A binder for this site on a response regulator receiver protein from Cyanophyceae had to reconcile two chemistries. The mostly helical surface placed acidic side chains, which are costly to bury without polar partners, beside leucines and aromatic rings, which favor nonpolar cover. The binder was a nanobody. All structures and binding outcomes described here were computed, and none was measured.

Target sequence: MEILVIDYDEYSLLLIDDFLTLNNFQVLTANNARTGLQIAREQQPDLIICELNLPRLSGYEVLRILRSEPSTAGIPFWFLSFEADMATRRRALQQGADGYFTKPINLNELLSAIRDRF

Starting nanobody: QVQLVESGGALVQPGGSLRLSCAASGFTGIITLMRWYRQAPGKEREWVAGILLILDYTSYEDSVKGRFTISRDDARNTVYLQMNSLKPEDTAVYYCAARERPGGSLSEVYDYWGQGTQVTVSS

A model of the two together, with the target as the first chain:
Amino acid sequence: MEILVIDYDEYSLLLIDDFLTLNNFQVLTANNARTGLQIAREQQPDLIICELNLPRLSGYEVLRILRSEPSTAGIPFWFLSFEADMATRRRALQQGADGYFTKPINLNELLSAIRDRF
Amino acid sequence: QVQLVESGGALVQPGGSLRLSCAASGFTGIITLMRWYRQAPGKEREWVAGILLILDYTSYEDSVKGRFTISRDDARNTVYLQMNSLKPEDTAVYYCAARERPGGSLSEVYDYWGQGTQVTVSS
Repeated sequence: MEILVIDYDEYSLLLIDDFLTLNNFQVLTANNARTGLQIAREQQPDLIICELNLPRLSGYEVLRILRSEPSTAGIPFWFLSFEADMATRRRALQQGADGYFTKPINLNELLSAIRDRF
Repeated sequence: QVQLVESGGALVQPGGSLRLSCAASGFTGIITLMRWYRQAPGKEREWVAGILLILDYTSYEDSVKGRFTISRDDARNTVYLQMNSLKPEDTAVYYCAARERPGGSLSEVYDYWGQGTQVTVSS
């Protein structure tokens, strides 16, 4: 199973990459939205986990672009963000996200969600 | 370049215990992740357990959970796999894998494998 992680924070990317690799997933990383979109198009990952608050091109825009393109529109897409308020969560789901998780990451919760969905 | 040396494999009776060691040397960066895999005759290599060293976070495959425990000795750059309540199904060559990140880098990631150590559980 291949998971793409998009986050501008290199330490978060390193941690999530190593954690998912520890649990026997294959991981692709991108530290910006442009690279993340390119990888999603080229590699067709089974799941995308994306930071909501990316510089320049937000996670909402990443989601919108992926949903607009037939080859990536069906890929499960989860947000991971420090923003924990219910309005932000609701907006994310209304815009087509398949999940919304808060930072700091509960690693066991993330792993359980992946195993339950896949 | 990182070298991994597994040791501790042996023949043991069902219900017995073994402790495997994986010693890392030759690294210039940070070893962030250590994992154990096993391969039984005629089967594909399968993940067993691992430790994310920066968080001291361990994870185990369901069939070994509660029976196998990872521990570490940072002074020797070694991780151990304590295997208790061994079953014939645990018979395999056990491999250690390590991930090195030079300077903690996201972009440079190297994965290394040891040569394996044989564990045989037989009456």

Numbering is sequential along each chain rather than by an antibody scheme. Each trial began from the running best, and mutations were carried forward only where stated.

## Trial 1: Y57L and S107T

In CDR2, Y57 lay against target F19, L22 and N108 and hydrogen-bonded to N108, while S107 in CDR3 had no stable contact. Together, the mutations were predicted to strengthen binding, and both were kept. L57 retained only the contact with target F19, T107 reached target E10, and framework W47 lost its hydrogen bond to the target's L22 backbone. The new CDR3 contact may have outweighed these losses, but neither mutation was tested alone.

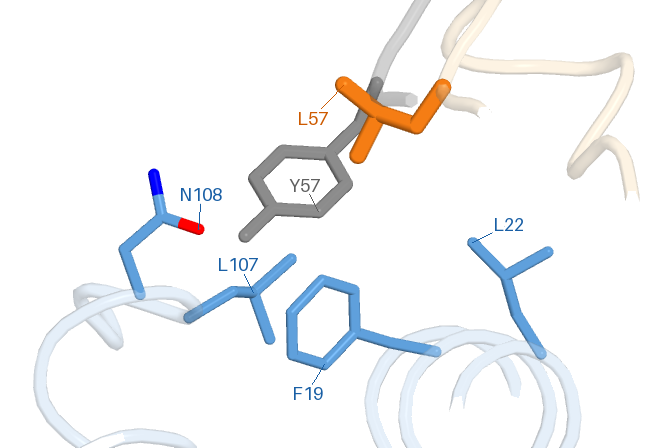
Y57L is shown with target F19, L22, L107 and N108, with the old side chain gray, the new one orange and target residues blue. Throughout, dashed lines are the polar contacts of just the one model drawn; some don't hold up in repeat predictions, and the text doesn't count them.

## Trial 2: S105N

S105 in CDR3 made no lasting contact with the target. Asparagine left predicted binding about the same. It found no partner either, which probably explains the indifference.

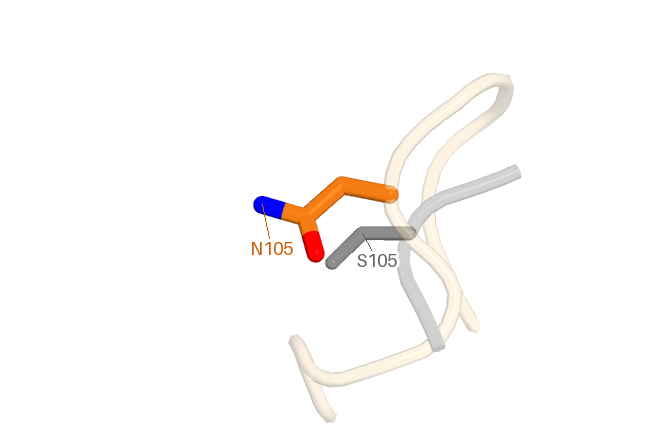
S105N is shown, with no target residue near enough to draw.

## Trial 3: L55M and R101I

L55 in CDR2 rested on target L15, and R101 in CDR3 lay along target L14 while forming salt bridges with D17 and D18. This pair was predicted to weaken binding. I101 still met target L14, but both salt bridges vanished. M55 shifted to target L107, and binder L52 lost target F19. Removing a positive charge beside two carboxylates was a plausible cause, though the altered CDR2 packing may have contributed.

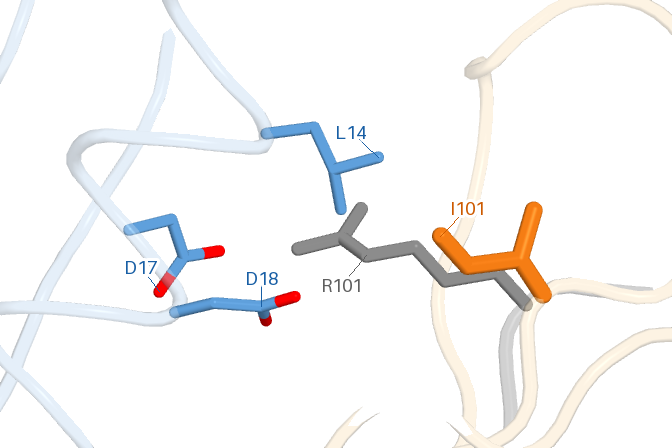
R101I is shown with target L14, D17 and D18.

## Trial 4: I51P and L57D

Both mutations fell in CDR2, where I51 grazed target L22 and L57 covered target F19. Predicted binding diminished sharply. The variant could not be placed reliably on the target, so its contacts were unknown. Proline may have distorted the backbone, and aspartate would have brought a charge against a nonpolar ring.

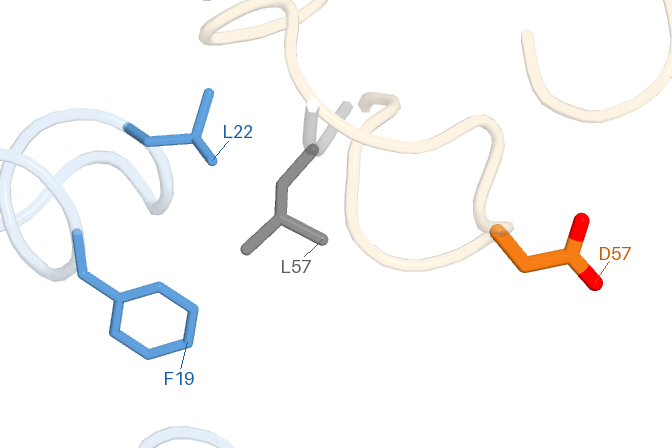
L57D is overlaid on the earlier design's pose, beside target F19 and L22.

## Trial 5: R99Q

R99 in CDR3 formed salt bridges with target D17 and D18, and both touched and hydrogen-bonded to target T21. This single mutation was predicted to weaken binding greatly. Glutamine managed only a hydrogen bond to target D18, and binder T32 lost its own bond to that residue. The acidic pair apparently needed arginine's charge and reach.

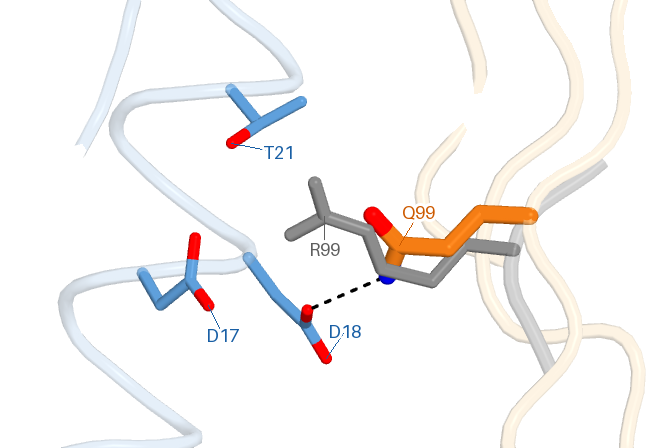
R99Q is shown with target D17, D18 and T21.

## Trial 6: S105N and T107G

Within CDR3, S105 had no regular partner and T107 leaned on target E10. The prediction for binding was essentially unchanged. Both new residues only brushed target E10, and binder L106 lost its contact there, suggesting that close packing on this glutamate mattered little.

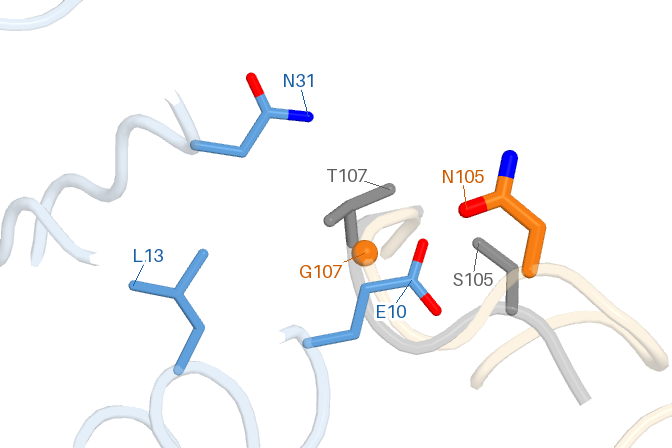
T107G and S105N are shown with target E10, L13 and N31.

## Trial 7: L57I

L57 in CDR2 sat against target F19. Its isomer was predicted neither to boost nor to diminish binding appreciably. I57 kept target F19 and added L22, so either side chain seemed adequate for this nonpolar patch.

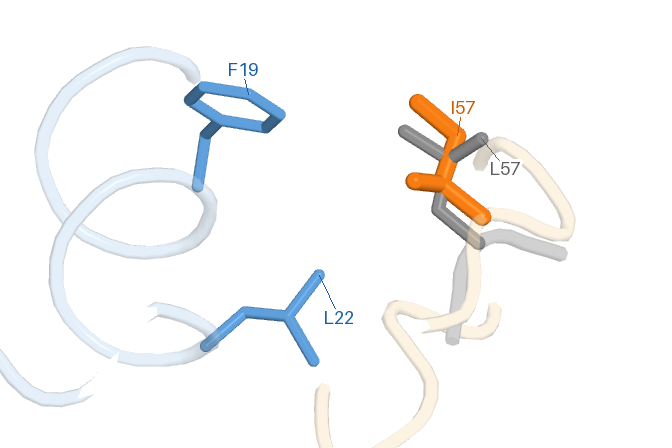
L57I is shown with target F19 and L22.

## Trial 8: L55G

This mutation removed the CDR2 side chain that covered target L15. Weaker binding was predicted. G55 held no stable contact and binder L52 lost target F19, although binder S59 gained packing against target N23. The leucine probably supplied hydrophobic cover and helped hold the loop in shape.

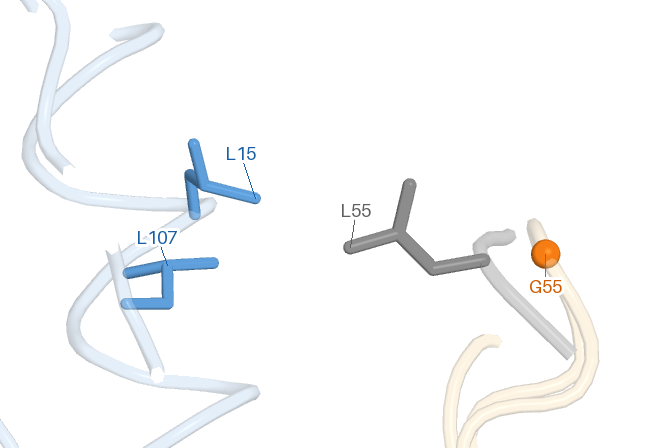
L55G is shown with target L15 and L107.

## Trial 9: V109K

V109 in CDR3 had no persistent contact with the target. Lysine was predicted to boost binding and joined the running best. It formed a salt bridge with target D17, presumably because its long, positive side chain could reach a carboxylate that valine could neither touch nor complement.

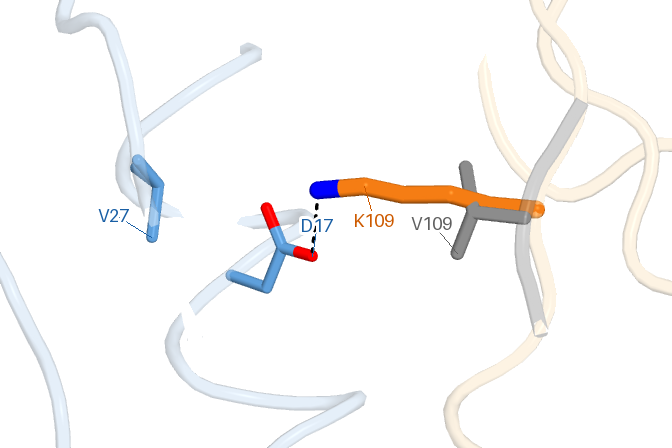
V109K is shown with target D17 and V27.

## Trial 10: I51Q and L57V

In CDR2, I51 lightly touched target L22, and L57 lay on target F19. The combination diminished predicted binding. Q51 stayed at the margin of target L22, while V57 only skimmed F19 and L22. Valine may have been too short for the patch, though a polar residue at binder position 51 could also have unsettled the loop.

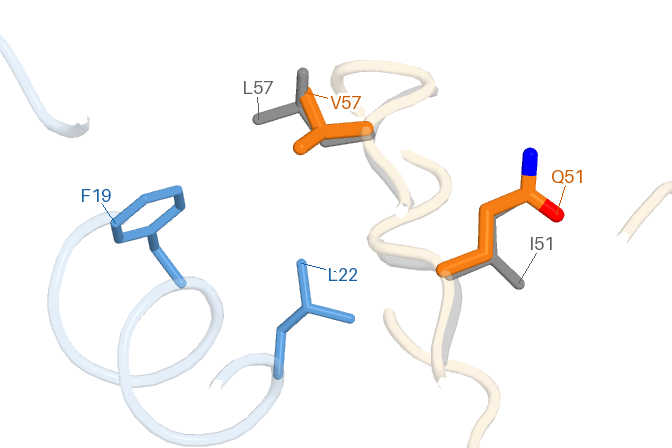
L57V and I51Q are shown with target F19 and L22.

## Trial 11: L55Y and S59P

L55 contacted target L15, and S59, further along CDR2, touched target L22 and hydrogen-bonded to N23. Binding was predicted to weaken severely. Y55 nevertheless spread over target Y11, L14 and L15, bonding to the backbone of Y11 and L15. P59 met target F19 and L22 but lost the N23 bond. Elsewhere, binder L33 gained target D18, and binder L106 lost target Y11. Proline's rigidity and the missing bond may have outweighed the gains, but the tyrosine could not be ruled out.

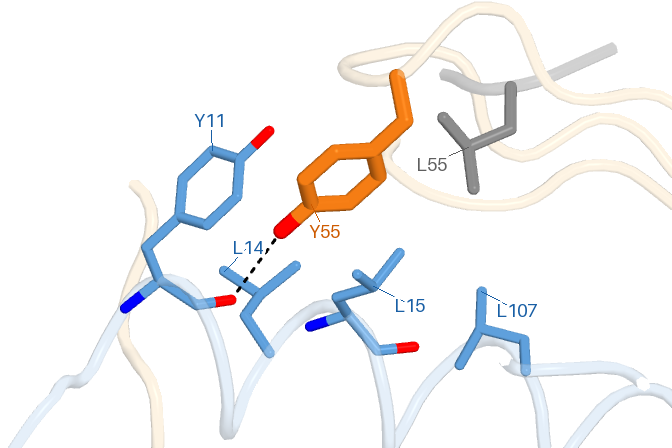
L55Y is shown with target Y11, L14, L15 and L107.

## Trial 12: S59R and L106H

S59 in CDR2 engaged target L22 and N23, while L106 in CDR3 nestled among target E10, Y11 and L14. These mutations were predicted to diminish binding. Both new residues kept the same partners, including the hydrogen bond to target N23, and binder L57 gained target L22. The contacts did not explain the decline, though burying more polar groups may have carried a cost.

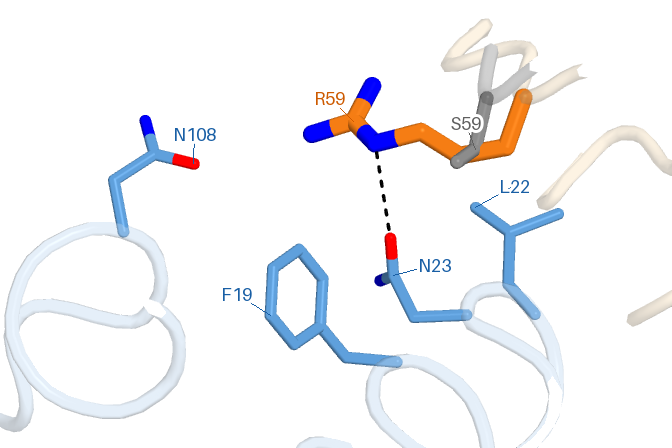
S59R is shown with target F19, L22, N23 and N108.

## Trial 13: I54Y and Y110R

I54 in CDR2 made only glancing contact with target L14, and Y110 in CDR3 had no stable partner. Stronger binding was predicted, and both mutations were carried forward. Y54 lay across target L14, L15 and D18 and hydrogen-bonded to D18, its ring suiting the leucines and its hydroxyl the carboxylate. R110 formed no lasting contact, but its charge may have helped near an acidic target.

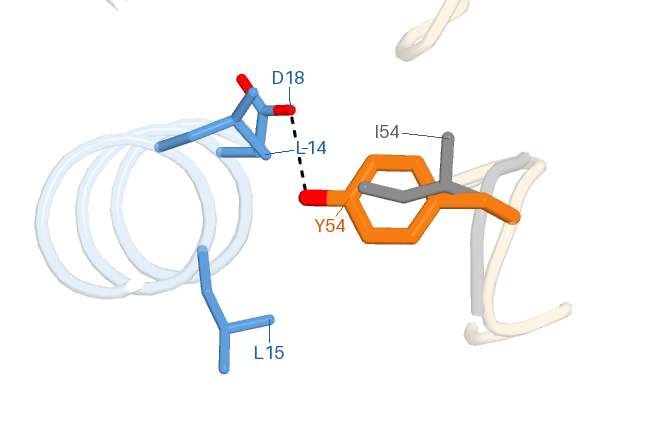
I54Y is shown with target L14, L15 and D18.

## Trial 14: L55M and R99H

L55 in CDR2 now only brushed target L15 and L107, while R99 in CDR3 still held target D17, D18 and T21. The pair was predicted to diminish binding greatly. M55 settled on target L107 and binder K109 packed against target D17, but H99 merely grazed D18. As with glutamine, the lost salt bridges were the likeliest cause, histidine being shorter than arginine and mostly neutral.

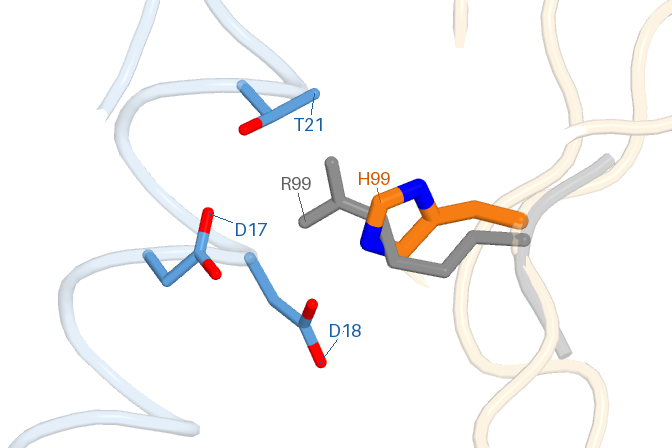
R99H is shown with target D17, D18 and T21.

## Trial 15: Y54L and T58I

Y54 spanned target L14, L15 and D18, whereas T58, also in CDR2, had no steady partner. Predicted binding weakened. L54 scarcely reached target L14 and the D18 hydrogen bond was gone, while I58 remained unengaged. This supported a role for the tyrosine without isolating it.

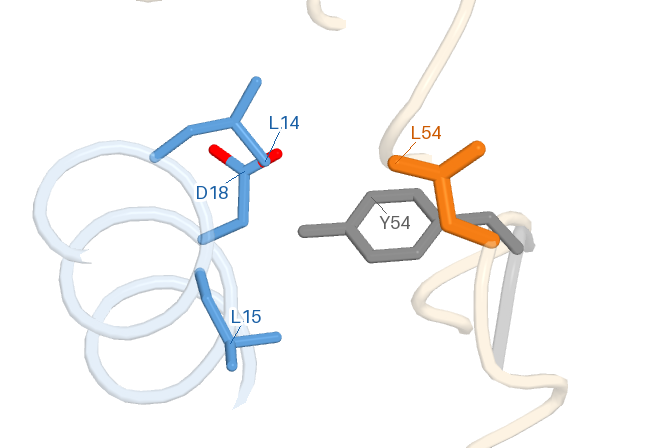
Y54L is shown with target L14, L15 and D18.

## Trial 16: L106M

L106 in CDR3 rested against target E10, Y11 and L14. With methionine, predicted binding held about level. The same contacts persisted, suggesting that a similarly sized nonpolar side chain sufficed.

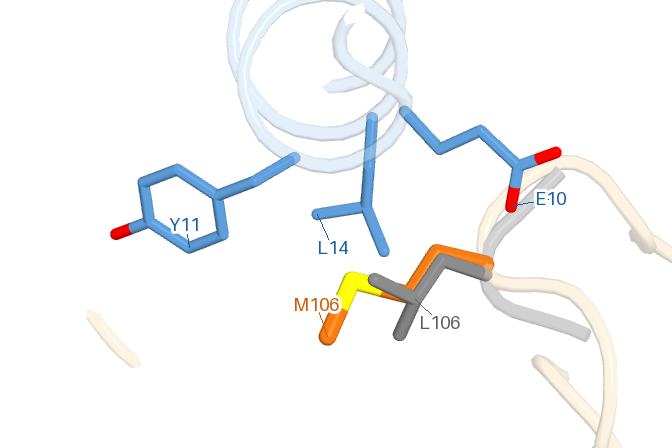
L106M is shown with target E10, Y11 and L14.

## Trial 17: I30G and G103S

Neither I30 in CDR1 nor G103 in CDR3 consistently touched the target. The mutations made no clear difference to predicted binding. The new residues also lacked contacts, probably because both lay outside the interface.

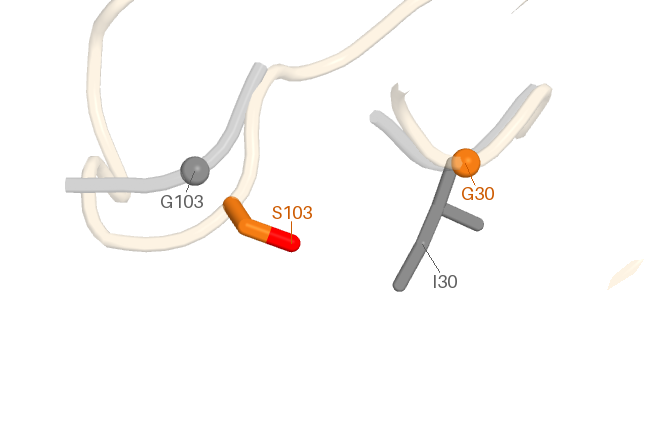
I30G and G103S are shown, with no target residue near enough to draw.

## The final design

The overall best came from trial 13 and carried I54Y, Y57L, S107T, V109K and Y110R. Together these were predicted to strengthen binding greatly over the start, with a confidently modelled interface.

Final nanobody: QVQLVESGGALVQPGGSLRLSCAASGFTGIITLMRWYRQAPGKEREWVAGILLYLDLTSYEDSVKGRFTISRDDARNTVYLQMNSLKPEDTAVYYCAARERPGGSLTEKRDYWGQGTQVTVSS

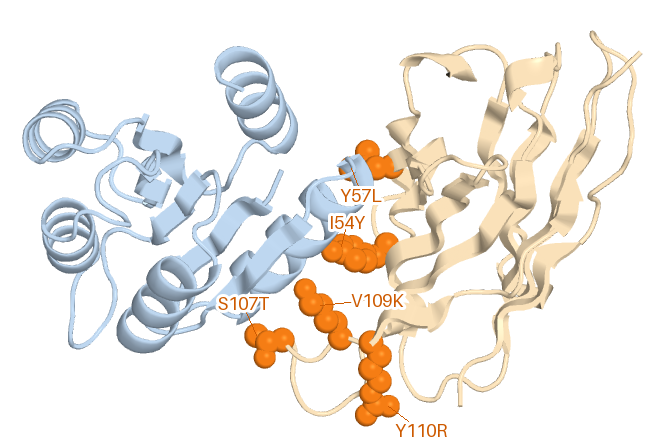
The final complex is shown with the target pale blue, the binder pale orange and the side chains that differ from the start as orange spheres.

The predictions favored positive charge around target D17 and D18, supplied by binder R99, R101 and K109, with hydrogen bonds to D18 from binder T32 and Y54. Beside that center, they favored hydrophobic cover: binder Y54 over target L14 and L15, leucine at binder 52 and 55, leucine or isoleucine at 57 against target F19, and leucine or methionine at 106 against target Y11 and L14. Binder L33 and the small, polar S59 covered target L22.

They disfavored removing the charge at binder 99 or the side chain at 55. Proline in CDR2, aspartate or valine at 57, isoleucine at 101, and arginine at 59 with histidine at 106 also looked best avoided, although each appeared only in paired mutations. Additional contacts alone did not ensure stronger predicted binding.